# Designing a minibinder for an archaeal 4-oxalocrotonate tautomerase

How can one small protein satisfy both a β-strand's hydrogen-bonding groups and a greasy helix face bordered by charges? This site on an archaeal 4-oxalocrotonate tautomerase presents both. The 93-residue binder begins with its first strand paired to the target's, its first helix against a target helix, and its second helix near the target's proline turn.

Target sequence: MPSIIIEGPILHDLDQKRELVKKITEIAEEIYHVDKSHITITIRGYPPEDVGVGGVLISDLRARRNSS

Starting binder: QKKLASYLLIYLKDDDNGEYSIPILFKLVDNKIEYEQADESKSGSVKKQHKEFYKKVGKYIAEQNGAEFEEKEFEEASPAGLFKKFLEALANQ

Folding the sequences together gives this model.
Amino acid sequence: MPSIIIEGPILHDLDQKRELVKKITEIAEEIYHVDKSHITITIRGYPPEDVGVGGVLISDLRARRNSS
Amino acid sequence: QKKLASYLLIYLKDDDNGEYSIPILFKLVDNKIEYEQADESKSGSVKKQHKEFYKKVGKYIAEQNGAEFEEKEFEEASPAGLFKKFLEALANQ
Repeated sequence: MPSIIIEGPILHDLDQKRELVKKITEIAEEIYHVDKSHITITIRGYPPEDVGVGGVLISDLRARRNSS
Repeated sequence: QKKLASYLLIYLKDDDNGEYSIPILFKLVDNKIEYEQADESKSGSVKKQHKEFYKKVGKYIAEQNGAEFEEKEFEEASPAGLFKKFLEALANQ
């Protein structure tokens, strides 16, 4: 039973997420021959305030860039 | 600005000791969606079903970015290397 994990930036549009889940589930159902009820999709979005690089949050790096 | 995610790391959860299966990084390069598979040299040939799954997923992602999908020569990358590429892409947006 496929459990599919999708990691990426935060998707801003809920309809984008709905379509992503729908389409990936349909593809998995077709390829792996399992019912949709047995397919799970997890979208792990990383907000920029939850990721640090060099001891600085990405949200803070972006704020420096935009407000210069 | 319309930015469908240009970098997605996709993998299946393997039932083997709760470890994750082979991750795939989809990335937008020069208006094309490419993918890199981690640990390809160790895994040998990827199952035909998994290749078909990733190909259809890649085409969908390409459509969502108004881009083409390209099956390029695979590059070997460690799982850690793919995750690092993903985090670097996230930081540079």

All structures and effects here come from computed predictions, not measurements. Swaps always refer to the binder, and each mutant is built on and compared with the best design so far.

## The paired strands and their surroundings

What does Leu12→Trp/Phe53→Tyr/Tyr60→Arg/Leu87→Phe do? Predicted binding is greatly reduced, and no reliable complex emerges. Originally, strand residue Leu12 lies on target Ile4, while first-helix Phe53 sits among target Ile4, Ile24, Ile27, Ala28, Ile31 and Tyr32. A bulky indole or an added hydroxyl may fit poorly there, but no single swap can be blamed.

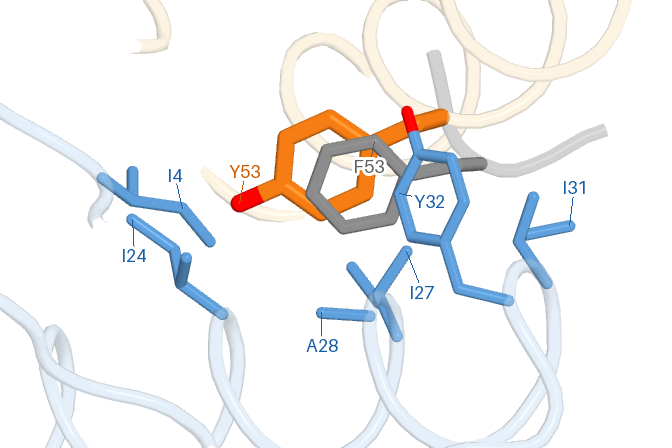
Phe53→Tyr beside target Ile4, Ile24, Ile27, Ala28, Ile31 and Tyr32, with the old side chain gray, the new one orange and the target's residues blue. The close-ups each come from a single predicted structure, whose polar contacts are dashed; the description keeps to bonds found in a majority of the models.

How does Ala5→Pro/Tyr11→Arg/Leu12→Val/Leu28→Asp fare? The modelled interface improves, making this the best design so far. In the opening loop, Pro5 keeps alanine's contact with target Pro9 and adds target Leu11. Arg11 retains its backbone bond to target Ile5, though it loses tyrosine's hydrogen bond to target Glu7 and approaches the like-charged target Arg44. Val12, whose branching suits strands, still covers target Ile4; Asp28 makes no lasting contact. Better loop packing may contribute.

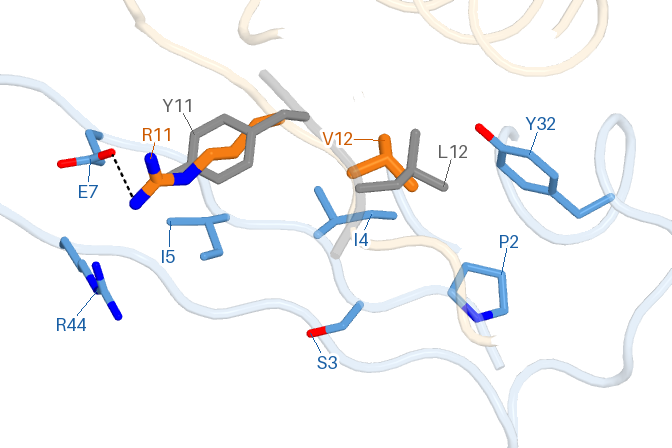
Tyr11→Arg and Leu12→Val near target Ile4, Ile5, Glu7 and Arg44.

What follows from Pro5→Ile/Val12→Leu/Asp15→Val/Val57→Leu? The mutant scores below the best design so far. Ile5 gives up proline's hold on target Pro9 and Leu11, and first-helix Leu57 keeps target Ile24 but loses target Ile27. These losses plausibly outweigh Leu12's new reach to target Tyr32.

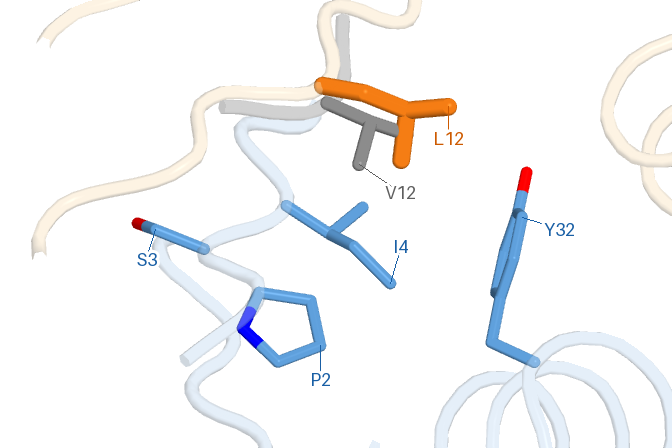
Val12→Leu near target Pro2, Ser3, Ile4 and Tyr32.

Suppose the swaps are Lys2→Arg/Val57→Tyr/Leu90→Val/Ala91→Ile? Predicted binding drops sharply, leaving no dependable structure. Beforehand, Lys2 forms a salt bridge with target Asp13, Val57 meets target Ile24 and Ile27, and second-helix Leu90 and Ala91 rest on target Pro9 and Ile58, respectively. Tyrosine may crowd its site, and β-branched residues at 90 and 91 could strain the helix.

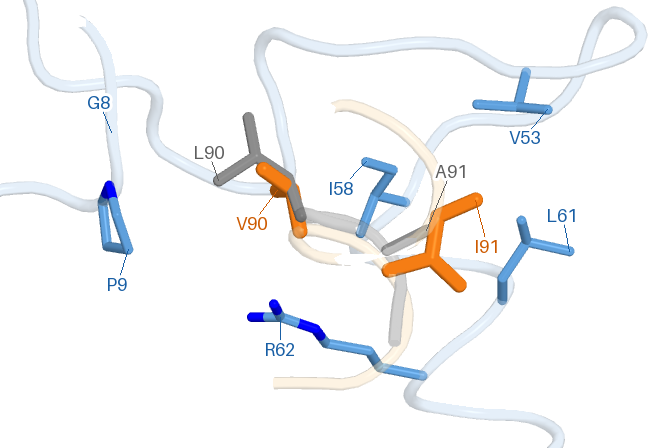
Leu90→Val and Ala91→Ile near target Pro9, Ile58, Leu61 and Arg62.

What happens with Pro5→Leu/Leu9→His/Asp15→Phe/His50→Trp? The modelled interface deteriorates severely, with no trustworthy placement. Leu9 normally pairs with target Glu7 through its backbone, and first-helix His50 hydrogen-bonds to target Tyr32. Tryptophan may be too large to preserve that bond, and proline's packing is also at stake, but the cause is unresolved.

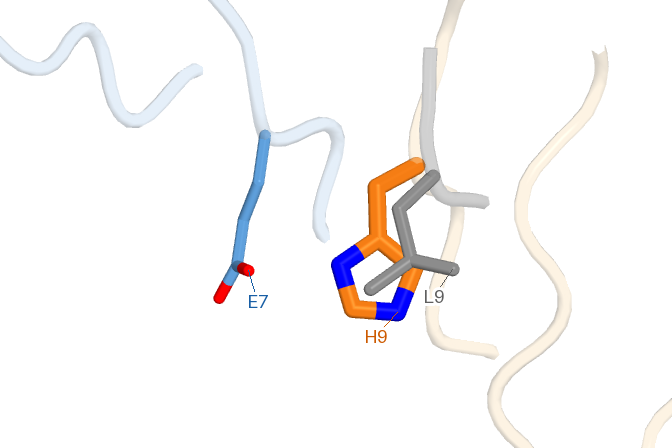
Leu9→His beside target Glu7.

Does Asp15→Glu/Ala38→Ser/Pro79→Asn/Phe83→Arg matter? Predicted binding is essentially unchanged, so the mutant is set aside. In the loop after the strand, the longer Glu15 still bonds to target Met1 and reaches target Ser3. Second-helix Arg83 forms a salt bridge with target Glu7, which phenylalanine only grazed. Such polar gains may merely repay the cost of shedding water.

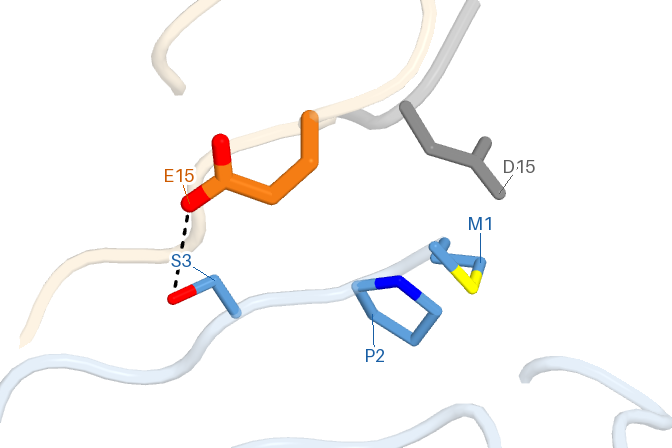
Asp15→Glu near target Met1, Pro2 and Ser3.

## The binder's sheet and the faces it supports

What comes of Tyr35→Met/Glu40→Ser? The mutant is predicted to bind more tightly and is carried forward. Neither position, in the third strand and a following loop, steadily touches the target before or after. Phe53 regains a contact with target Ile31, hinting at an indirect adjustment, but the contacts do not really explain the gain.

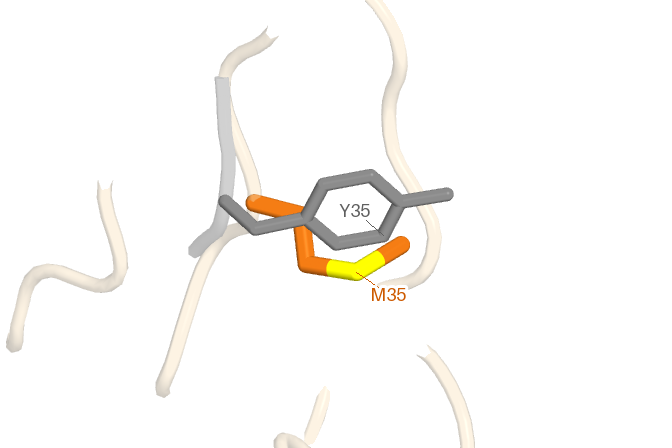
Tyr35→Met, with no target residue close enough to draw.

And Arg11→Lys/Phe86→Lys? Predicted binding stays about level, and the mutant is not kept. Lys11 preserves the backbone bond and packing with target Ile5 but lacks the salt bridge that arginine now makes with target Glu7. Second-helix Lys86 abandons phenylalanine's contacts with target Glu7, Gly8 and Tyr46. Neither lost interaction appears essential here.

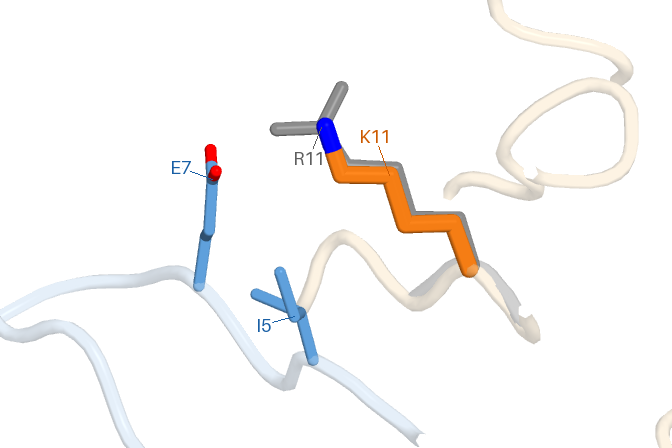
Arg11→Lys beside target Ile5 and Glu7.

## The first helix and neighbouring contacts

What is the effect of Phe53→Ala/Val57→Leu? The pair is expected to reduce affinity greatly. Of the hydrophobic cluster surrounding Phe53, alanine reaches only target Ile31, whereas Leu57 keeps valine's contacts with target Ile24 and Ile27. The vacated space at 53 is the likelier cause, since a methyl group cannot replace a buried ring.

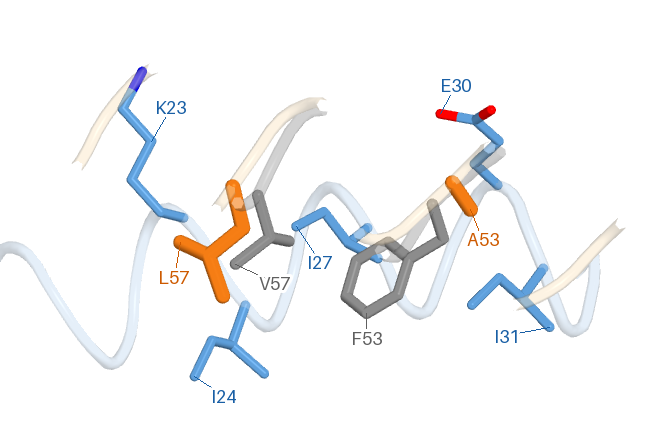
Phe53→Ala and Val57→Leu near target Ile24, Ile27 and Ile31, with the old binder laid onto the new pose.

How about Leu4→Ser/Lys13→Glu/Tyr60→Thr/Phe83→Leu? The mutant is predicted to bind more weakly. Ser4 loses leucine's packing on target Leu20, and first-helix Thr60 meets target Ile27 in place of target Lys23. Glu13 keeps the strand's backbone bond to target Ser3. The smaller side chains at 4 and 60 probably cover the target helix less well.

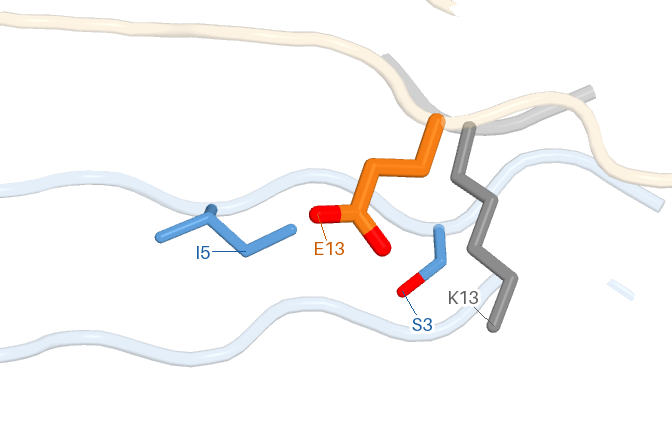
Lys13→Glu beside target Ser3 and Ile5.

Where does Leu8→Ala/Leu9→Glu/Phe53→Trp/Phe86→His lead? It scores far below the best design so far, without a credible docked structure. Alanine shortens a strand residue that rests on target Ile6, Glu9 could repel target Glu7, and tryptophan may overfill Phe53's pocket. These explanations cannot be separated.

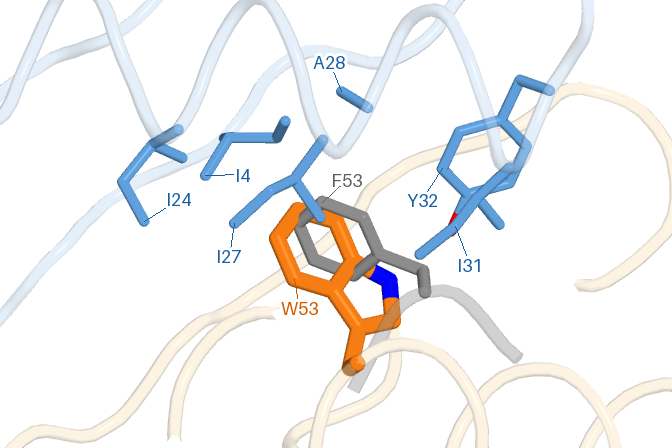
Phe53→Trp beside target Ile4, Ile24, Ile27, Ala28, Ile31 and Tyr32.

## The second helix and the interface rim

What results from Leu4→Met/Gln49→Gly/Gln64→Leu/Ala91→Gly? Predicted binding is reduced. Met4 still covers target Leu20, but first-helix Gly49 loses glutamine's hydrogen bond to the target Ile31 backbone and its packing on target Tyr32. Gly91 only skims target Ile58. Glycine likely costs both contact surface and helix stability.

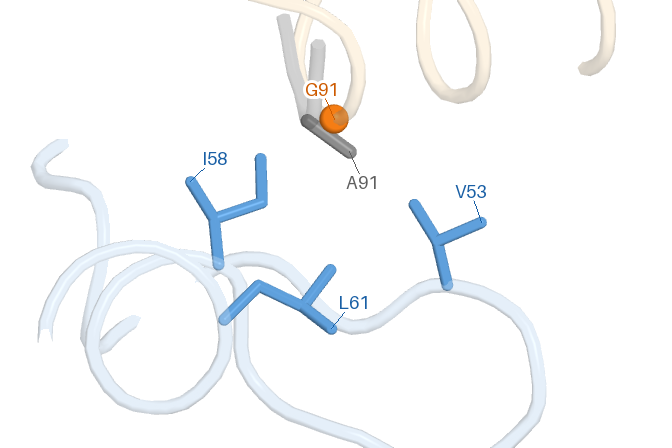
Ala91→Gly near target Val53, Ile58 and Leu61.

How does Lys2→Asn/Ile10→Lys/Gln49→Lys/Leu90→Gly compare? The modelled interface deteriorates badly. Lys10 leaves isoleucine's place on target Ile6 for a salt bridge with target Glu7, and the backbone bonds to the target strand pass from binder positions 9 and 11 to 8 and 10. The strand seems to slip, perhaps to avoid burying a charge. Gly90 also loses leucine's packing on target Pro9 and Tyr46.

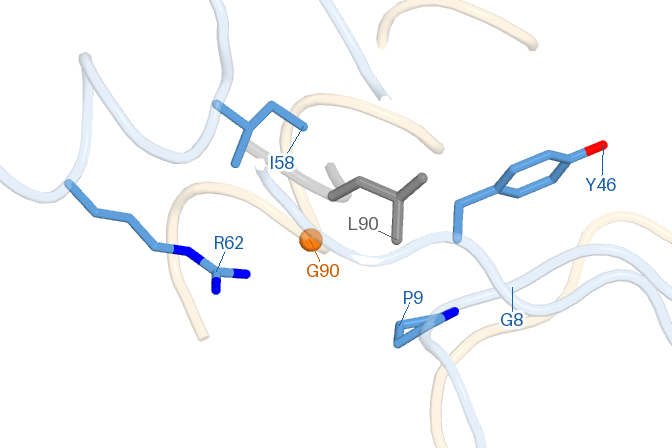
Leu90→Gly near target Pro9, Tyr46, Ile58 and Arg62.

What does Gln1→Ser/Tyr7→Val/Ile24→Val/Leu87→Phe bring? It is expected to enhance affinity and becomes the best design so far. Second-helix Phe87 keeps leucine's contact with target Val51 and adds target Tyr46, a natural aromatic partner. Ser1 and Val7 only brush the target, and Val24 makes no steady contact. The ring is a plausible contributor, though it also appeared in the first mutant and is never tested alone.

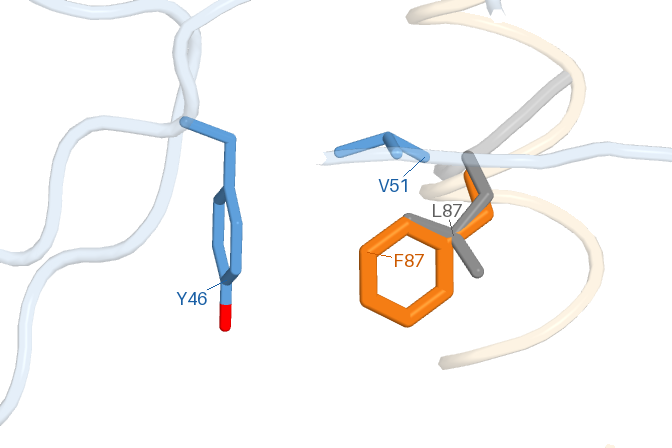
Leu87→Phe beside target Tyr46 and Val51.

What about Asp15→Glu/Ala80→Ser? Predicted binding hardly moves, and neither swap is retained. Where aspartate just grazes target Met1, Glu15 bonds to it and to target Ser3; second-helix Ser80 makes no steady contact. Lost packing by Val12 and Phe87 may offset the gain.

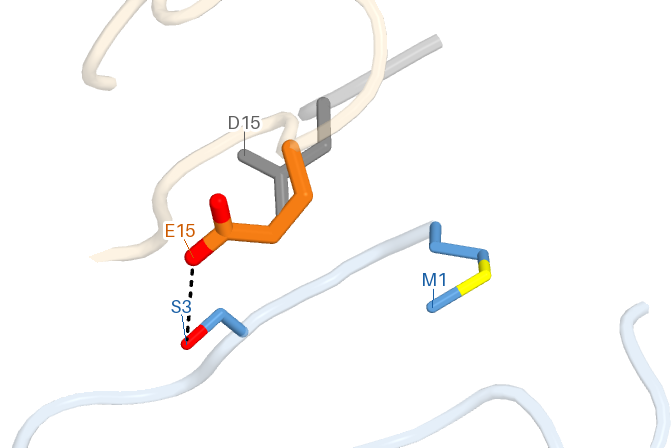
Asp15→Glu beside target Met1 and Ser3.

How does Gln37→Tyr/Gln49→Leu perform? It scores about the same and is not adopted. Third-strand Tyr37 stays clear of the target. Leu49 trades glutamine's hydrogen bond for packing on target Ile31 while still touching target Tyr32, which suggests that either chemistry can serve at this rim.

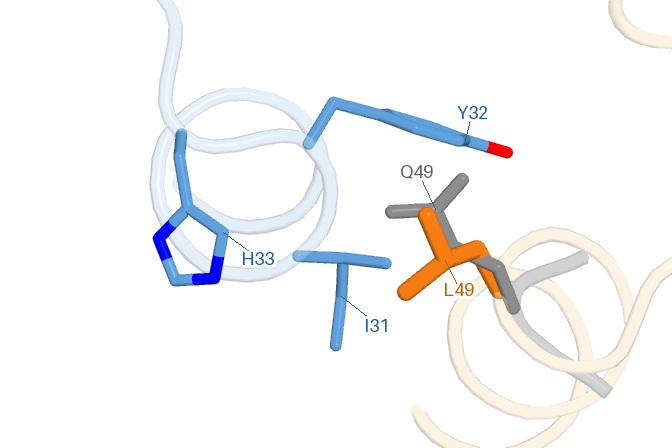
Gln49→Leu near target Ile31, Tyr32 and His33.

## What this target asks of a binder

The best design overall scores far above the start and has a confidently predicted interface. It carries Gln1→Ser/Ala5→Pro/Tyr7→Val/Tyr11→Arg/Leu12→Val/Ile24→Val/Leu28→Asp/Tyr35→Met/Glu40→Ser/Leu87→Phe.

Final binder: SKKLPSVLLIRVKDDDNGEYSIPVLFKDVDNKIEMEQADSSKSGSVKKQHKEFYKKVGKYIAEQNGAEFEEKEFEEASPAGLFKKFFEALANQ

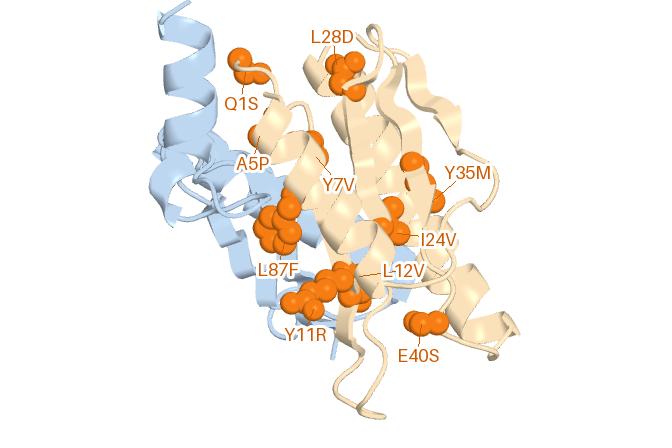
The final complex, with the target pale blue, the binder pale orange and side chains that differ from the start as orange spheres.

Although swaps were always tested in groups, the predictions favor a strand whose positions 9, 11 and 13 pair with target Glu7, Ile5 and Ser3, with hydrophobic Ile10 and Val12 covering target Ile6 and Ile4. In the opening loop they favor a nonpolar residue at 4 and proline at 5.

On the first helix, they favor phenylalanine at 53 in the hydrophobic cluster, compact Val57 beside it, His50 bonded to target Tyr32, and glutamine or leucine at 49. On the second, Phe87, Leu90 and Ala91 cover target Val51, Tyr46, Pro9 and Ile58.

The modelled results argue against resizing Phe53, placing charge at 10, or putting glycine at helical contacts. Extra polar contacts from positions 15 and 83 bring no net predicted benefit.